# Side-chain swaps in a minibinder against a DUF2147 protein

The target, a DUF2147 domain-containing protein from Gammaproteobacteria: MRIIIVSTLLLSLTALAENSKDPSGLWNTFGNDGTLKSSVNVSVDNNQLFGIVNNLYNTTENNPVCLKCEGSLKGKPVLGMQVINGLRLKDDVWQKGTLLDPESGNTYKGKVWVDGDILYVRGYIGFVYQTQIWQRATTMP

The starting minibinder: DEEEKEEYRERFFRFVAENGDLMQILEDLDEDEFDDPMAEDYKERFLEIFRSNPDFVEIFKNYFEYFPEVFEGMSDGQKEAFLEFFAEYEELQ

In silico complex, binder last:
């Protein structure tokens, strides 16, 4: 029922994903406990993928900042911050660019790919990686 | 089981992400320059990290048990460095 059928069901959902491989749009991100953490506006410009934090949910602070970021990003608001930086498409995988995690301030080499309403966001440190699953948002910001 | 493997991947990733020197070492091990003198400096730094983080040793060893294809996919130079590293650690215990 679950994952395999969900992939087929996502293709059959009337989500009108005219291009099920199109990463553009608004995506919800989740914490390790499954709670909604943020939304990210993903766009393609000049054959490069970018992601900008659109909203933050369930925060204790009114305007969280990236305390651990380096350089010009240190102390900047997380809202509006670019977290997907210039990935290029190859073999249905966006790659050759970086991901920023505002909580740790770390930058990772990234791979991103789409399966309908699911966005896989994988960050690497050498051979070690972690994959996040973002879900396409159907509502306005 | 699969949940246990994924839990190990997450713990290992998080530990590396929280240790900037280890992050740099692991990213440098992806380079084809492992045969130059800098590799010895990375080994020394790697051992110092283990001495300061004894829990990492077991996590690191178990990572390759859960994901042996990662170790088997390394270059001969990378494999040798890791084997020497583990041997030196066991001698220090």
């Amino acid at each position: 029922m679950r994952i395999i059928i969900v992939s087929t069901l996502l293709l059959s959902l009337t989500a009108l994903a005219e291009n099920s491989k199109d990463p553009s749009g608004l995506w919800n991100t989740f914490g390790n406990d499954g709670t909604l953490k943020s939304s990210v506006n993903v766009s393609v410009d000049n054959n490069q993928l970018f992601g900008i934090v659109n909203n933050l949910y369930n925060t204790t602070e009114n305007n969280p900042v990236c305390l651990k970021c380096e350089g010009s990003l240190k102390g900047k608001p997380v809202l509006g911050m670019q977290v997907i930086n210039g990935l290029r498409l190859k073999d249905d995988v966006w790659q050759k660019g970086t991901l920023l995690d505002p909580e740790s301030g770390n930058t990772y080499k990234g791979k991103v790919w789409v399966d309908g309403d699911i966005l896989y966001v994988r960050g690497y440190i050498g051979f070690v990686y972690q994959t996040q699953i973002w879900q396409r948002a159907t509502t306005m910001p | 089981d699969e949940e246990e493997k994924e839990e190990y991947r997450e713990r290992f990733f998080r530990f590396v992400a929280e240790n900037g020197d280890l992050m740099q070492i692991l990213e440098d091990l992806d380079e084809d320059e492992f045969d130059d003198p800098m590799a010895e400096d990375y080994k020394e730094r790697f051992l110092e990290i283990f001495r300061s983080n004894p829990d990492f040793v077991e996590i690191f060893k178990n990572y390759f048990e859960y994901f042996p294809e990662v170790f088997e996919g390394m270059s001969d130079g990378q494999k040798e460095a890791f084997l020497e590293f583990f041997a030196e650690y066991e001698e220090l215990q």

The site comprised the target's strand residues Asn106, Tyr108, Lys109, Gly123, Ile125, Val128, Tyr129 and Gln130, plus Gly126 and Phe127 in a loop. The binder's helix 1 lay against the strands, helix 2 reached Ile125, and side chains from several helices surrounded Phe127. All structures and effects described here were computed, not measured. Each mutant was compared with the parent sequence, meaning the best design up to that point.

1. L26R+E27K+F60L was predicted to bind far worse, and no reliable pose emerged. In helix 2, Leu26 had rested on the target's Phe127 and Glu27 on its Ile125, while Phe60 had no steady target contact. Positive charges probably suited this greasy surface poorly.

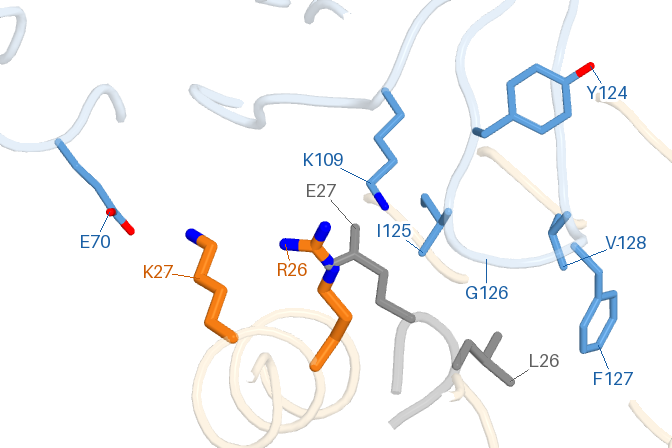
L26R and E27K overlaid on the parent's pose near target Ile125 and Phe127, with old side chains gray, new ones orange and target residues blue. In every panel, a dashed line is a polar contact in that particular model; the text follows the consensus of the predictions, so the two can differ.

2. F13M+M23K+Y63G was also predicted to be severely damaging, leaving the binder's placement uncertain. Phe13 in helix 1 had spanned the target's Tyr108, Ile125, Val128, Tyr129 and Gln130. Met23 had touched target Asn106, Tyr108 and Ile125, and Tyr63 had met Phe127. Losing two rings and adding a charge likely undermined that packing.

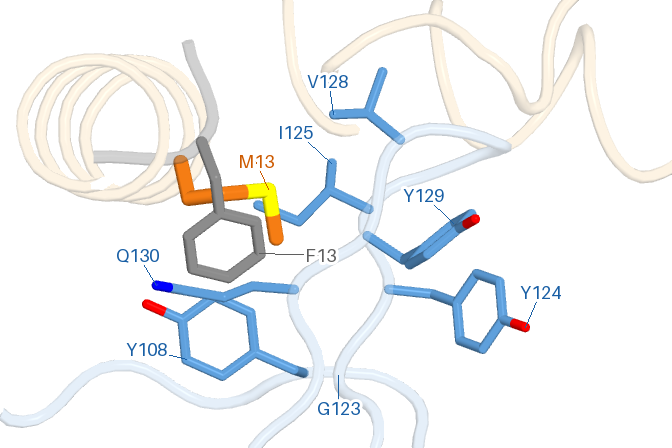
F13M beside target Tyr108, Ile125, Val128, Tyr129 and Gln130.

3. With F13M+L26K, predicted binding fell sharply and no dependable complex formed. A flexible methionine replaced the binder's broad Phe13 ring, and lysine replaced the leucine facing target Phe127. Either could have been responsible.

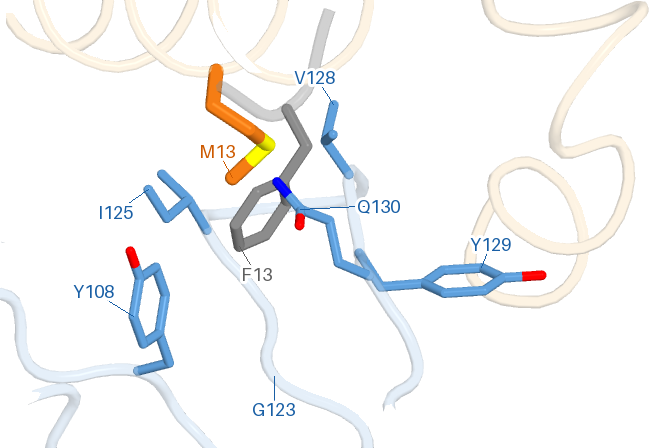
F13M among target Tyr108, Ile125 and Val128 through Gln130.

4. A17V+L26W+F82M was predicted to bind much worse, without a convincing pose. The backbone of the binder's Ala17 had hydrogen-bonded to target Asn106, while Leu26 and Phe82 had flanked target Phe127. Valine and tryptophan may have been too bulky for those spaces.

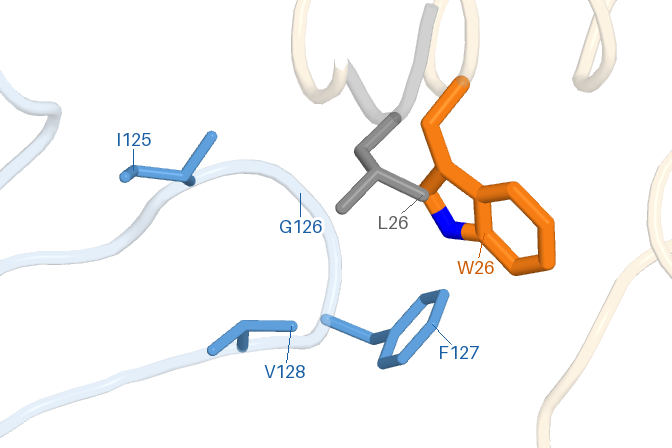
L26W superimposed on the parent's pose by target Ile125 through Val128.

5. E10N+F12L was predicted to bind better and became the parent sequence. In helix 1, Glu10 had hydrogen-bonded to the target's Asn32, whereas Asn10 bonded to its Gln130. Leu12 kept the contact Phe12 had made with target Val128, suggesting that a ring was unnecessary there. The binder's Phe60 also joined the packing around target Phe127.

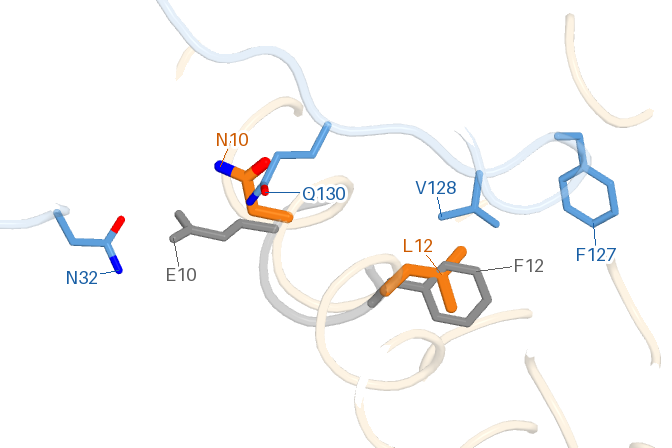
E10N and F12L with target Asn32, Val128 and Gln130.

6. L26I+F56L+A81V was predicted to be advantageous, and all three swaps were carried forward. Where Leu26 had touched only the target's Phe127, Ile26 reached Ile125 too, so its branched shape may have fitted better. Binder positions 56 and 81 had no steady target contact before or after, though they could have acted through the fold. The gain came despite the loss of a salt bridge between the parent's Asp30 and target Lys109.

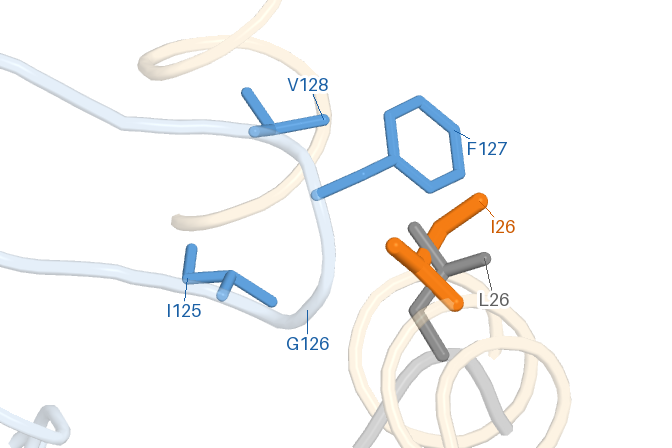
L26I next to target Ile125 and Phe127.

7. R9E+E27P+F64I was predicted to do heavy damage, and its pose was unresolved. The binder's Arg9 had both hydrogen-bonded to and lain against target Tyr129, a double role that a short acid would struggle to fill. Proline may have distorted helix 2 beside target Ile125, and Ile64 removed a ring from around target Phe127.

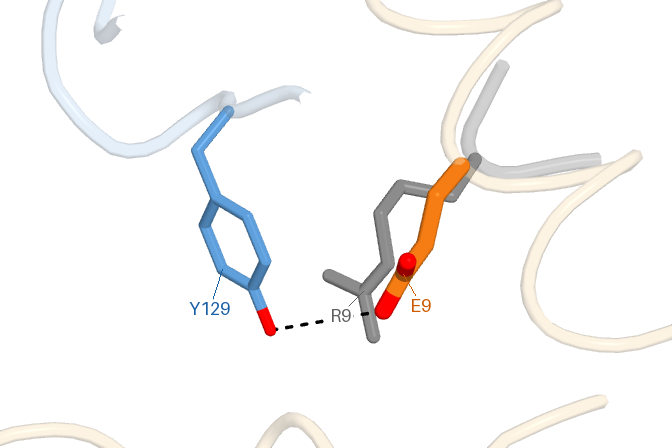
R9E beside target Tyr129.

8. A17H+F64E+F82Y was predicted to bind far worse. His17 hydrogen-bonded to the target's Ser104, Asn106 and Tyr108, the binder's Asp30 regained its salt bridge, and its Phe67 reached target Phe127 and Val128. Tyr82 still touched target Phe127, but Glu64 and Ile26 no longer did. The binder's Met23 also left target Tyr108, and Glu27 left Ile125. The new contacts apparently could not make up for the disrupted packing.

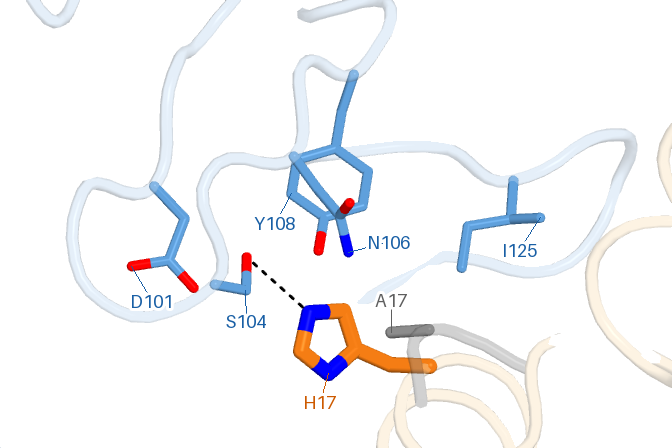
A17H with target Ser104, Asn106 and Tyr108.

9. For V16H+A17L+M74H, the prediction was much worse binding, with no trustworthy placement. The binder's Val16 had sat against target Ile125, and its loop residue Met74 against Phe127. Polar histidines plausibly matched these hydrophobic partners badly, while Leu17 added bulk near target Asn106.

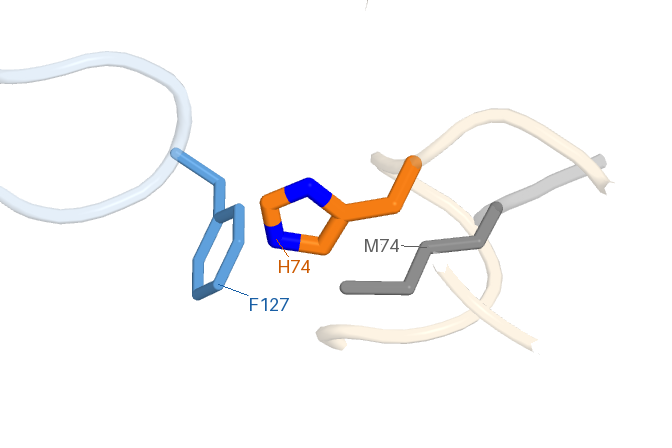
M74H placed on the parent's pose beside target Phe127.

10. L12I+A17P+F82M was predicted to be very damaging. Ile12 only grazed the target's Val128, and Met82 lost the hold Phe82 had on Phe127. Pro17 touched target Ile125 but gave up the backbone hydrogen bond to Asn106, and the binder's Met23 came away from both Asn106 and Tyr108. The interface seemed to loosen in several places at once.

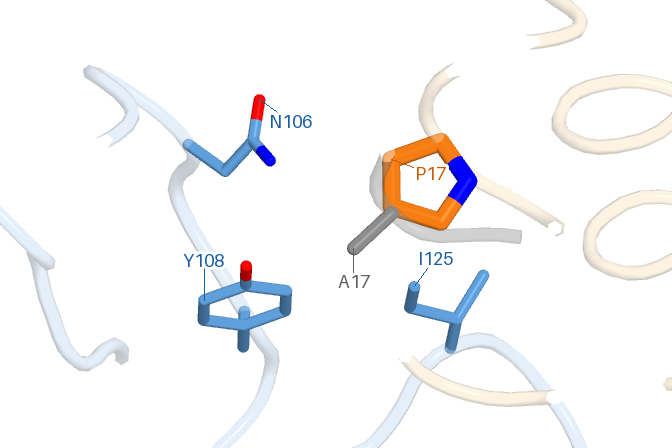
A17P near target Asn106, Tyr108 and Ile125.

11. L12A+V16K+A17G was predicted to bind far worse and yielded no credible pose. All three swaps fell in helix 1. Alanine offered less surface to target Val128, lysine brought a charge toward target Ile125, and glycine may have destabilized the helix where it bonded to Asn106.

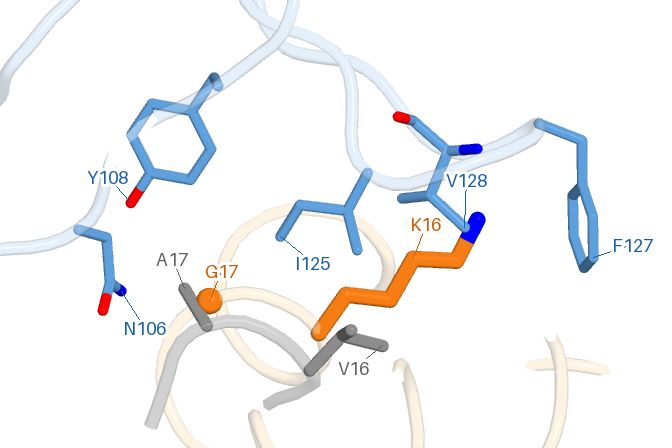
V16K and A17G overlaid on the parent's pose near target Asn106, Tyr108 and Ile125.

12. F13Y+F82V brought a large predicted loss of binding, with the complex left ill-defined. Tyr13 added a hydroxyl to the ring lying across the target's strands, and Val82 was much smaller than the phenylalanine that had reached target Phe127. Their effects could not be separated.

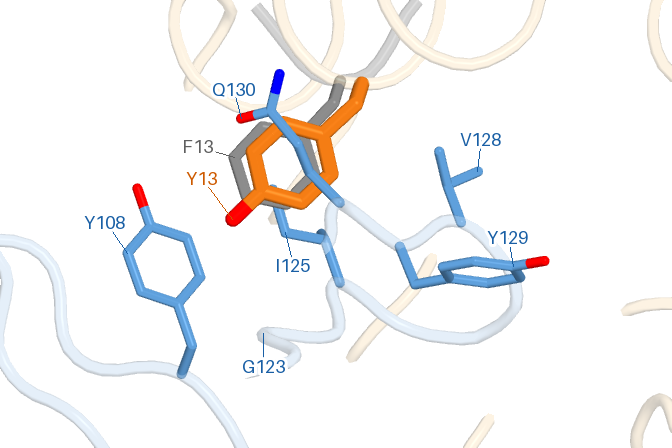
F13Y among target Tyr108, Ile125, Val128, Tyr129 and Gln130.

13. R14D+F50A+Y63F was predicted to bind better, making it the new parent sequence. Arg14 had lacked a steady partner, but Asp14 hydrogen-bonded to the target's Gln130. Phe63 stayed against target Phe127 without tyrosine's hydroxyl, and binder position 50 remained without steady contact. The binder's Glu31 also gained a salt bridge to target Lys109. Added polar contacts around an intact hydrophobic center may explain the gain, though no single swap could be credited.

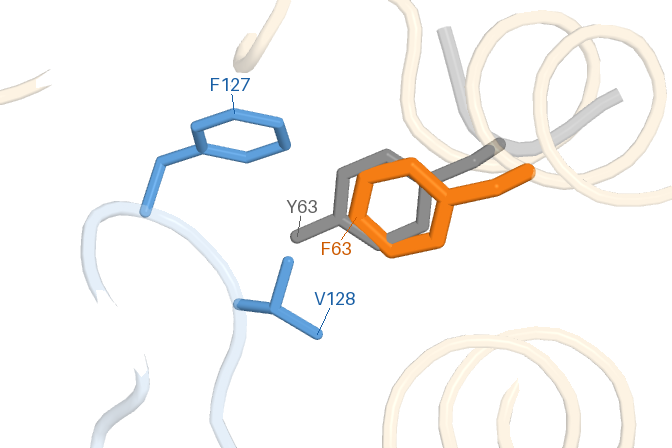
Y63F beside target Phe127 and Val128.

14. L12I+E27Y+D30N was predicted to bind worse. The new side chains kept their predecessors' target partners, Val128, Ile125 and Gly126 respectively, and the binder's Phe63 additionally reached Val128. However, the salt bridge from Glu31 to target Lys109 disappeared. Removing two acids from helix 2 may have weakened its attraction to that lysine.

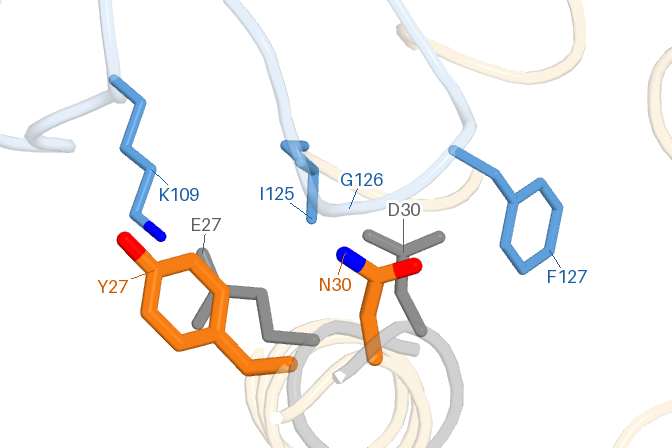
E27Y and D30N with target Lys109, Ile125 and Gly126.

15. F13L+M23W was predicted to be highly damaging, and no reliable pose was found. Leucine probably covered less of the target's strands than Phe13 had. Tryptophan may have crowded the spot where Met23 had fitted against target Asn106 and Ile125.

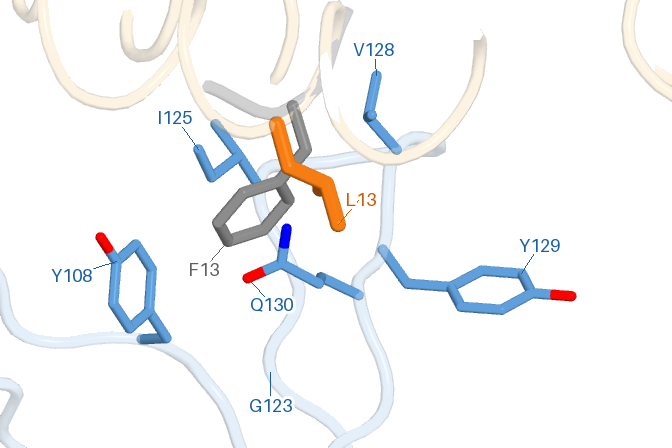
F13L superimposed on the parent's pose by target Tyr108, Ile125 and Val128 through Gln130.

16. R9K+F13Y+E27N was predicted to bind much worse. Lys9 still lay against the target's Tyr129 but lost arginine's hydrogen bond. Tyr13 retained all of Phe13's partners, while Asn27 stayed on target Ile125 and added a hydrogen bond to the Gly126 backbone. The lost bond or the cost of burying a hydroxyl may have contributed, but the contacts did not explain so large a drop.

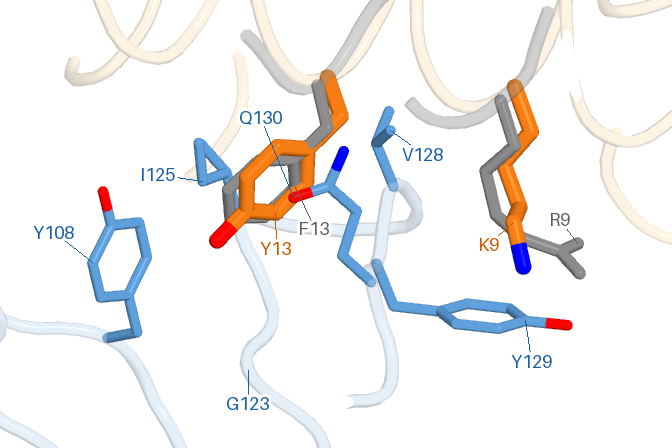
F13Y and R9K with target Tyr108, Ile125, Val128, Tyr129 and Gln130.

The best design overall was mutant 13, which carried E10N+F12L+R14D+L26I+F50A+F56L+Y63F+A81V. It was predicted to bind far better than the starting minibinder, with a confidently modelled interface.

Its sequence: DEEEKEEYRNRLFDFVAENGDLMQIIEDLDEDEFDDPMAEDYKERFLEIARSNPDLVEIFKNFFEYFPEVFEGMSDGQKEVFLEFFAEYEELQ

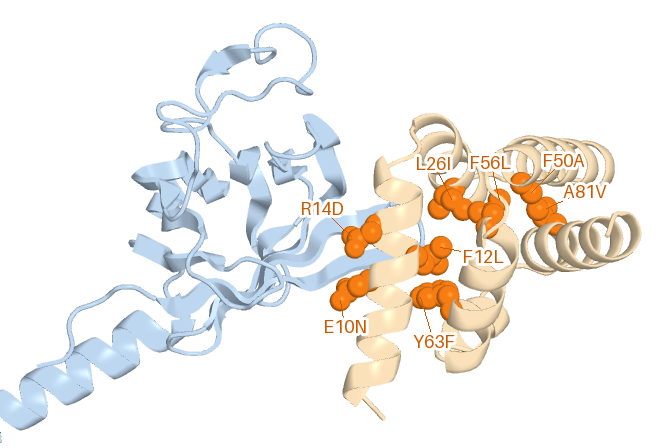
The whole final complex, with the target pale blue, the binder pale orange and side chains that differ from the start as orange spheres.

For this target, the predictions favored a hydrophobic enclosure around its Phe127, built from the binder's Ile26, Phe60, Phe63, Phe64, Val70, Met74 and Phe82. They also favored phenylalanine at binder position 13 across the strands, with Leu12 on target Val128 and Val16 and Met23 on target Ile125. Alanine suited position 17, where the backbone bonded to target Asn106.

Around that center, the preferred binder side chains were polar: Arg9 for target Tyr129, Asn10 and Asp14 for target Gln130, and the acidic Glu27, Asp30 and Glu31 on helix 2, the last pairing with target Lys109.

The predictions argued against charges at the hydrophobic positions, tryptophan at 23 or 26, proline or glycine in the contacting helices, and stripping acids from helix 2. Every mutant that altered the binder's Phe13, Ala17 or Phe82 was predicted to bind far worse. Since swaps always came in groups, these preferences remain inferences from combinations.